Designing a minibinder against a Streptomyces nucleic acid-binding protein

The target is a nucleic acid-binding protein from an unclassified Streptomyces, possibly a single domain of it: MATTYDFPSDLLAGQEELHQVRAELSALLKRLPWSVEPLDGFSDENGWRKIERPASPGWSEDEQAEVEKLRRRERELAVFVSTHRYWAEITGPDRVRARSDLKRTREPADGDGDGPERDA

The starting design is this minibinder: DSRKRELIEKFYDLYYKIPYNPKNQKELKEFQDLIDKFTDADDEEDQEKVIKEFEKIYKKYKKKQ

Folding the sequences together gives this model.
């Protein structure tokens, strides 16, 4: 039987939401231009080096607000998870493993993810 | 504890200033890995090592701009 940790429900929910926010942020950033500000592209060979950058139309105000909202939430959740009181209850090597195990549970399937791995 | 919280927020602020484009993907991954390493570090010695590594890589990134 593998050693498991009995994470508080708010810590589990926080880690799950952090995973969701990171996935949403990644998806959003992939479809947005690479820069927030409108920038002209250029292709320039300064000396013997090639320097190039694609044009970027920038982000709209709504796009900027959505990214800012997700980034603010990402920071809040990262701080919440990393500084949770639960970690003070675990010492030494167990804490290192517990932090790693929490991250492995970051993608449980709804309803299935917690059934077979839960034992007291 | 409040120092750890402050530093995590500062690291994210710096990380978010790196443009999300194909040329920066290696640096973005390095910075994200360092932030994760810092948040998982429980003793001050490990935290200080990560802080110094973060500063070094950030300075290197700024020079490349």

All structures and outcomes described here are computed predictions, and none has been measured.

Problem: How does the starting design respond to Asp1→Ala/Arg5→His/Tyr20→Trp, at its N-terminus, in helix 1 and in the following loop?

Solution: Predicted binding is reduced. Ala1 gives up a marginal contact with the target's Thr83, while His5 and Trp20 rest on the target's Val79 and Leu29, as their predecessors do. Such similar contacts do not reveal which substitution is responsible, and the starting design remains the current lead.

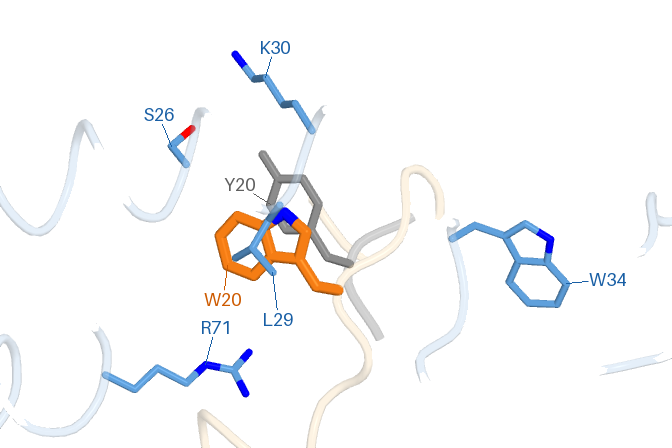
Tyr20→Trp near the target's Leu29, Lys30 and Trp34, with the old side chain in gray, the new one in orange and target residues in blue. Each close-up shows one of several predicted models, with close polar atoms joined by dashes; the text follows the consensus of the predictions, so the two can differ.

Problem: What does Lys4→Ser, early in helix 1, do?

Solution: The modelled interaction gets much weaker. Lys4 lies near the target's Arg99, so removing its positive charge might seem helpful, yet the serine variant has no reliably predicted placement on the target. The long lysine side chain may offer something that outweighs the repulsion, and it stays.

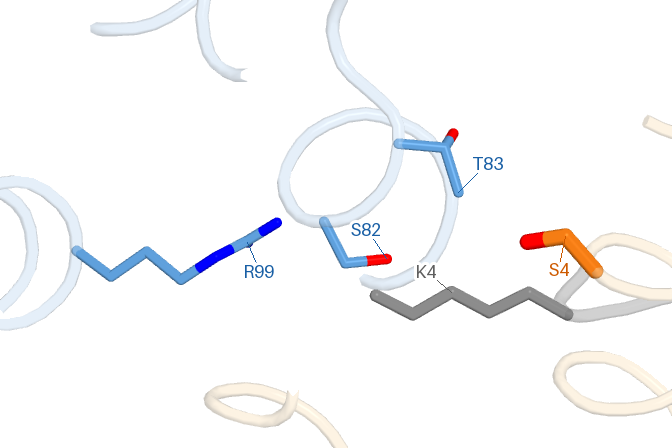
Lys4→Ser near the target's Ser82, Thr83 and Arg99, with the variant superimposed on the earlier design's pose.

Problem: What happens one position along, with Arg5→Ala?

Solution: Predicted affinity is higher, and this variant becomes the current lead. Alanine still sits against the target's Val79, and the target's Ser82 gains hydrogen bonds from the binder's Lys4 and the backbone of its Thr39. A small, helix-friendly residue plausibly suits this nonpolar spot better than a long cation on an arginine-rich face.

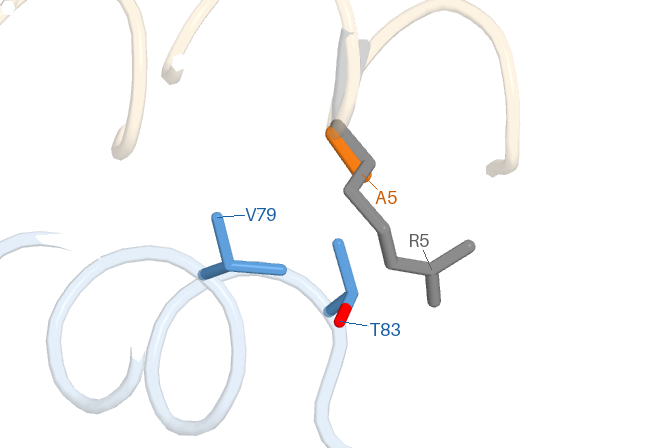
Arg5→Ala beside the target's Val79 and Thr83.

Problem: What is the effect of Asp42→Gln, in the loop after helix 2?

Solution: Predicted binding is sharply reduced, so Asp42 stays. The aspartate forms salt bridges with the target's Arg95 and Arg99, whereas neutral glutamine offers only a backbone hydrogen bond to Arg95 and packing on nearby Val96. Both new bonds to the target's Ser82 also vanish, as does a salt bridge from the binder's Glu9 to the target's Arg75. The negative charge appears to anchor this end of the binder.

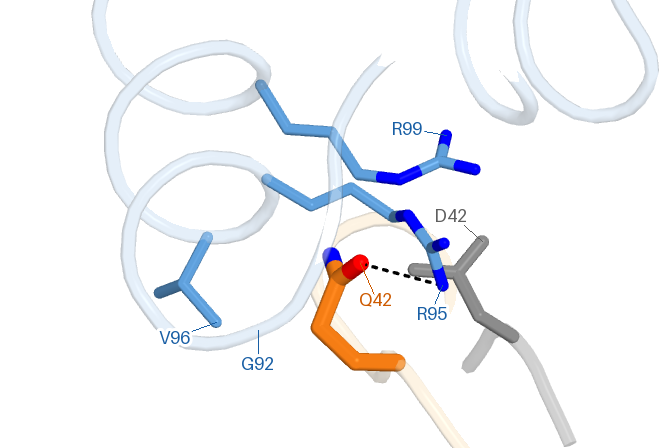
Asp42→Gln among the target's Arg95, Val96 and Arg99.

Problem: How does Asp1→Ser, at the N-terminus, fare?

Solution: The modelled interaction gets stronger, and Ser1 joins Ala5 in the current lead. Asp1 only grazes the target's Thr83, serine makes no lasting contact, and the binder's Glu9 stops packing on the target's Arg75. These contacts do not explain the gain.

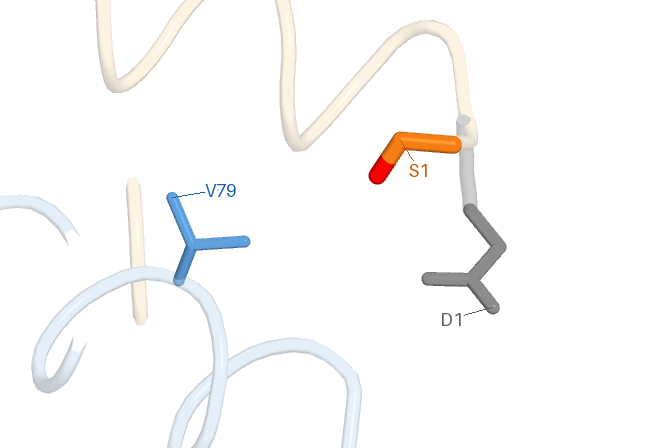
Asp1→Ser with the target's Val79, the old binder superimposed on the new pose.

Problem: What follows from Tyr16→Glu, late in helix 1?

Solution: Predicted affinity is far lower, and the substitution is dropped. Tyr16 lies against the target's Arg71 and Arg75 and hydrogen bonds to its Glu74 and the Arg71 backbone. Glutamate still touches Arg71 and forms a salt bridge with Arg75, but both hydrogen bonds go. The binder shifts, bringing its Tyr20 against the target's Trp59 and Arg71 while its Tyr12 leaves the target's Glu74. A charge pair apparently cannot replace a ring that both packs and donates a hydrogen bond.

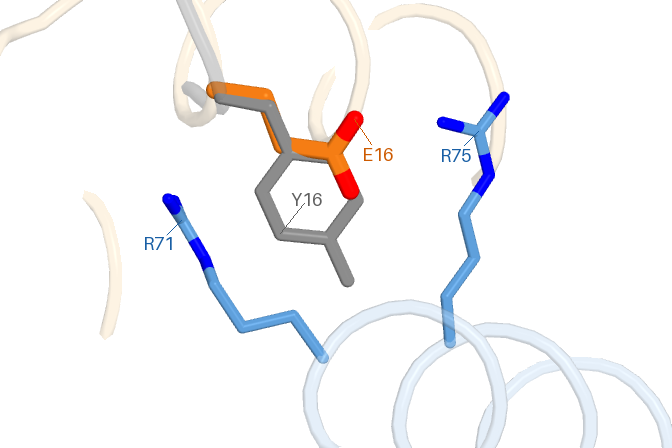
Tyr16→Glu beside the target's Arg71 and Arg75, with the old binder overlaid on the new pose.

Problem: What comes of lengthening an acidic side chain in helix 2 with Asp40→Glu?

Solution: This substitution is expected to reduce affinity, so Asp40 is kept. Glutamate preserves the packing on the target's Arg99 and the salt bridge to its Lys103, and even adds packing on Lys103. The contacts give no clear cause, though a more flexible side chain may cost more to hold still.

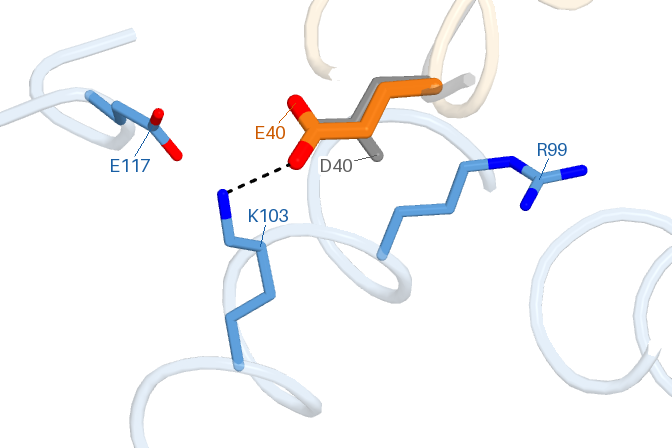
Asp40→Glu near the target's Arg99, Lys103 and Glu117.

Problem: What is the result of Ile8→Leu/Glu9→Arg/Gln32→Arg, spanning helices 1 and 2?

Solution: Predicted binding is essentially unchanged, and the current lead stands. Leu8 meets the target's Val79 as isoleucine does, and Arg9 lies on the target's Arg75 and Val79, which Glu9 only brushes. Unlike the glutamine, Arg32 reaches the target, pairing with Glu74 but approaching the like-charged Arg22. The binder's Tyr16 also loses its packing on the target's Arg75, so gains and losses may cancel.

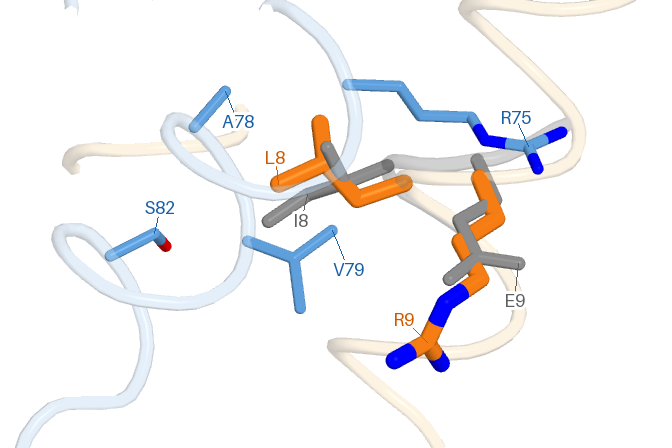
Ile8→Leu/Glu9→Arg facing the target's Arg75, Ala78, Val79 and Ser82.

Problem: What does Lys29→Phe, in helix 2, bring?

Solution: The modelled interaction gets weaker, and Lys29 stays. Neither side chain keeps a contact with the target, so the interface offers no direct explanation. Phenylalanine may simply be a poor fit where it has nothing on the target to bury against.

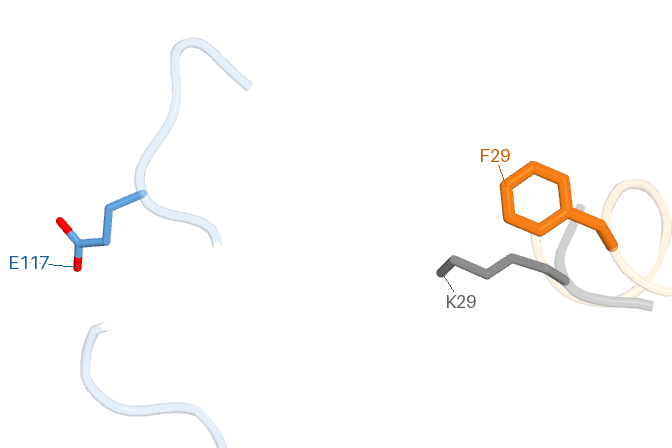
Lys29→Phe with the target's Glu117.

Problem: Back in helix 1, how does Lys4→Leu perform?

Solution: Predicted affinity falls steeply, and the variant is set aside. In the current lead, Lys4 hydrogen bonds to the target's Ser82, which leucine can only rest against. The binder moves, losing the bonds from its Tyr12 to the target's Arg22 and from its Thr39 backbone to Ser82. Taken with the serine variant, this suggests that the position needs both reach and a polar tip.

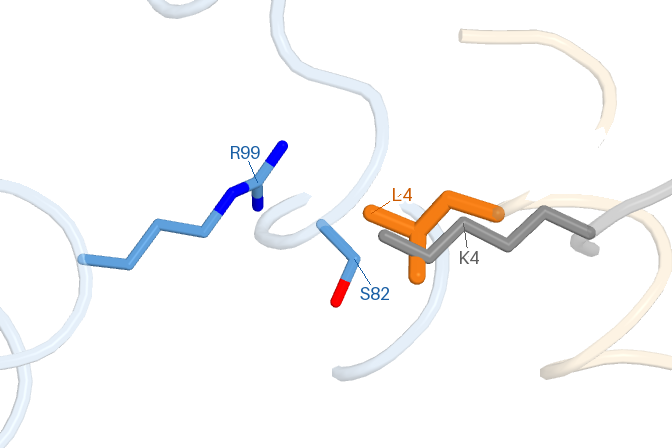
Lys4→Leu near the target's Ser82 and Arg99.

Problem: And what about Asp42→Thr, in the loop after helix 2?

Solution: Predicted binding is greatly reduced, leaving Asp42 in place. Threonine packs on the target's Arg95 and makes a backbone hydrogen bond to it, but the salt bridges to Arg95 and Arg99 are gone, along with both bonds to the target's Ser82. Two neutral residues of different size now give the same pattern, which points to the missing charge.

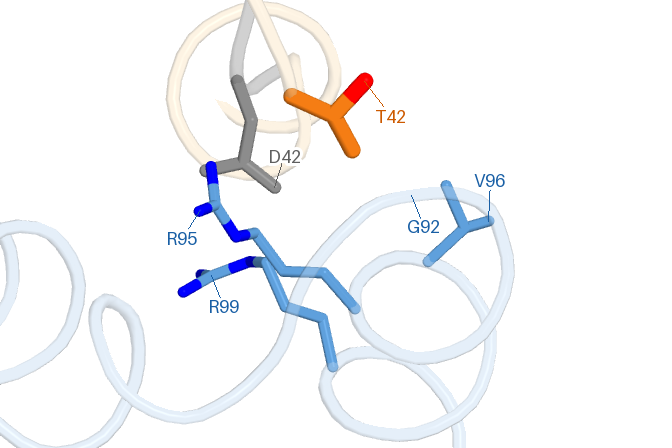
Asp42→Thr among the target's Arg95, Val96 and Arg99.

Problem: What does Ile8→Leu/Gln32→Lys/Thr39→Glu, in helices 1 and 2, produce?

Solution: The combination is expected to enhance affinity, and all three substitutions enter the current lead. Glu39 keeps the threonine's backbone hydrogen bonds to the target's Ser82 and Arg99 and adds a salt bridge to its Arg22, replacing one made by the binder's Asp36. Leu8 stays on the target's Val79, and Lys32 comes near Arg22 despite their like charges. The binder's Tyr20 trades contact with the target's Lys30 for packing on Trp59 and a backbone-to-backbone hydrogen bond with Val36. The new charge pair is a plausible contributor, but no variant isolates it.

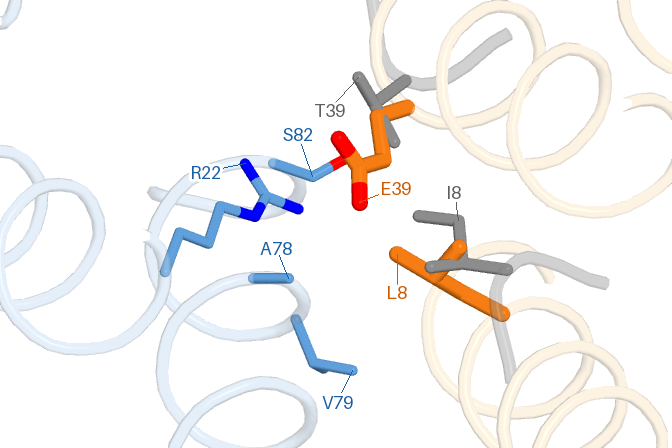
Ile8→Leu/Thr39→Glu with the target's Arg22, Ala78, Val79 and Ser82.

Problem: What is the consequence of Asp13→Asn, in helix 1?

Solution: Predicted affinity is about the same, and the current lead keeps Asp13. Its salt bridge to the target's Arg75 becomes a hydrogen bond from the similarly shaped asparagine. A polar partner seems sufficient here, in contrast to position 42.

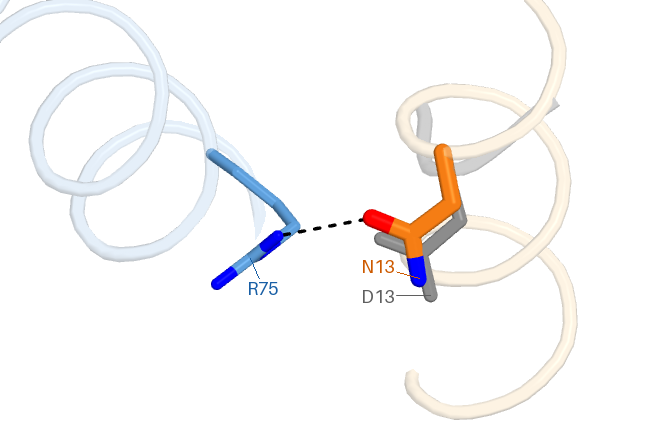
Asp13→Asn beside the target's Arg75.

Problem: How does the design respond to Tyr16→Pro/Asn21→Arg/Glu39→Tyr, in helix 1, the following loop and helix 2?

Solution: The modelled interaction gets far weaker, and none of these is kept. Of the tyrosine's contacts, Pro16 retains only a hydrogen bond involving backbone with the target's Arg71, and proline tends to disrupt helices. Arg21 exchanges packing on the target's Ser35 for a salt bridge to its Glu37. Tyr39 abandons the target's Arg22, Ser82 and Arg99 for Gln15, Leu18, Val81 and Lys103. The whole binder shifts, and the loss cannot be assigned to one substitution.

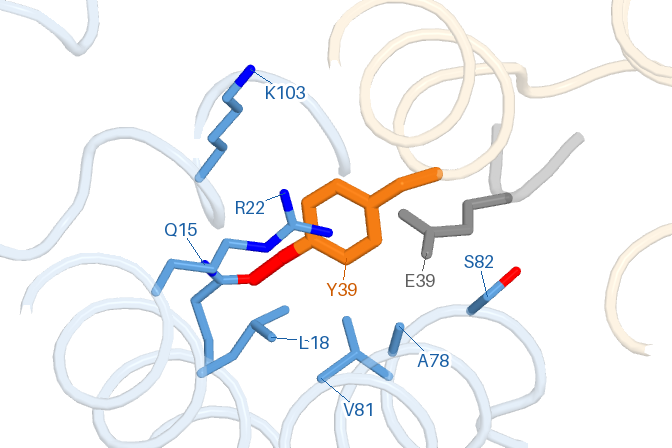
Glu39→Tyr among the target's Gln15, Leu18, Arg22, Val81, Ser82 and Lys103.

Problem: What happens with Glu9→Arg/Glu27→Asp/Val50→Ile, one in each helix?

Solution: Predicted binding is little changed, so the current lead holds. Positions 27 and 50 have no lasting target contact before or after. Arg9 keeps the packing on the target's Val79 and also lies against its like-charged Arg75. The binder's Lys4 and Glu39 lose their hydrogen bonds to the target's Ser82, so those bonds alone probably do not explain the earlier large losses.

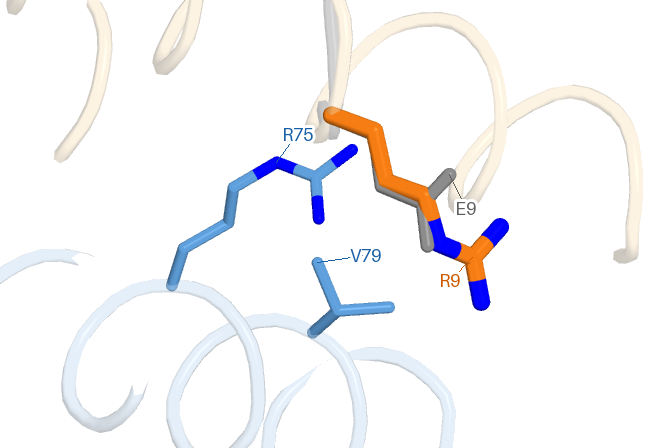
Glu9→Arg beside the target's Arg75 and Val79.

Problem: What is the effect of Tyr16→His/Leu28→Met/Glu39→Met, in helices 1 and 2?

Solution: Predicted affinity is lower, and the variant is not carried forward. His16 still packs on the target's Arg71 and hydrogen bonds with it and Glu74, while position 28 remains out of contact. Met39 rests on the target's Ala78 and Ser82 but cannot form a salt bridge with its Arg22, which pairs with the binder's Asp36 again. The binder's Tyr20 also loses its backbone bond to the target's Val36. The result is consistent with a preference for Glu39, without proving one.

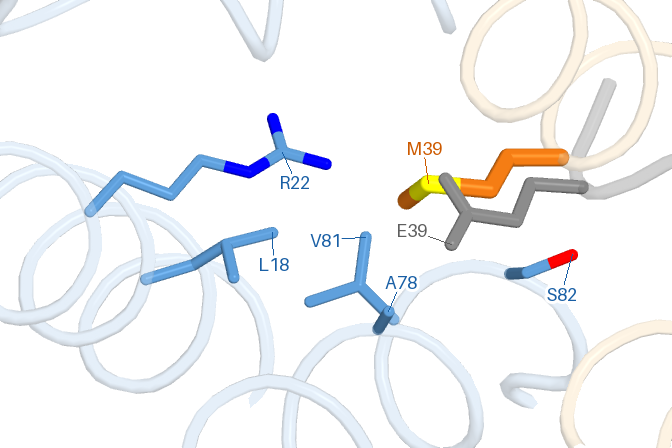
Glu39→Met near the target's Leu18, Arg22, Ala78, Val81 and Ser82.

Problem: What does Phe54→His, in helix 3, do?

Solution: Predicted binding is effectively unchanged, and Phe54 stays. Neither ring makes a lasting contact with the target, which fits the lack of effect.

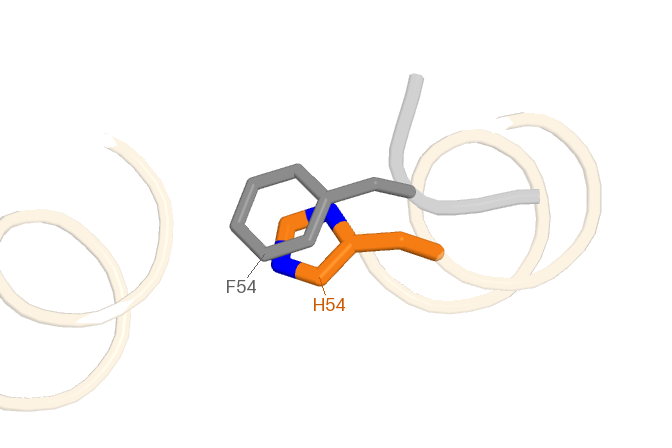
Phe54→His, with no target residue close enough to be drawn.

The best design overall carries Asp1→Ser/Arg5→Ala/Ile8→Leu/Gln32→Lys/Thr39→Glu. Its interface is modelled with confidence, and its predicted binding is much improved over the starting design.

Its sequence is: SSRKAELLEKFYDLYYKIPYNPKNQKELKEFKDLIDKFEDADDEEDQEKVIKEFEKIYKKYKKKQ

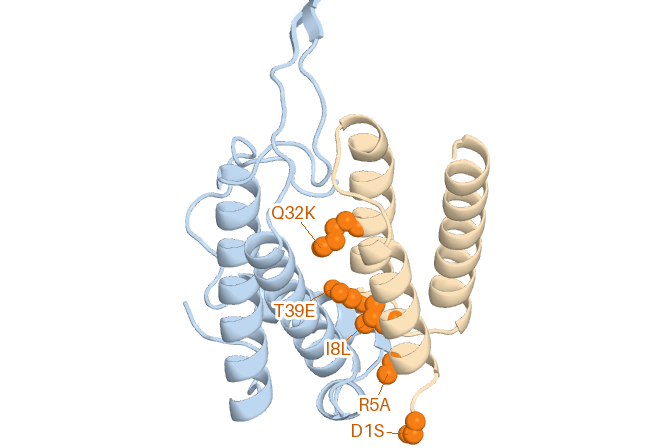
The whole final complex, with the target in pale blue, the binder in pale orange and the side chains that differ from the start as orange spheres.

What, then, does this target want from a binder? The predictions favor acidic side chains facing its basic patch: above all Asp42 against the target's Arg95 and Arg99, and the short Asp40 against its Lys103. Glu39, paired with the target's Arg22, belongs to the best combination, although its own share is unknown. Binder position 13 accepts either an acid or an amide opposite the target's Arg75.

Along helix 1, the predictions favor the long, polar Lys4 by the target's Ser82, and a small Ala5 and an aliphatic residue at position 8 on the target's Val79. Tyr16 supplies packing and hydrogen bonds at the target's Arg71 and Glu74. Tyr12, lying across the target's Glu74, Arg75 and Ala78, and Tyr20, on its Leu29 and Trp59, extend this aromatic surface, though neither is varied alone. Serine is preferred to aspartate at the binder's N-terminus, for reasons the contacts leave open.

The predictions argue most strongly against neutralizing Asp42, replacing Lys4 with a short or nonpolar residue, and trading the ring of Tyr16 for an acid. They also disfavor lengthening Asp40 and placing phenylalanine at binder position 29, where it finds no partner on the target.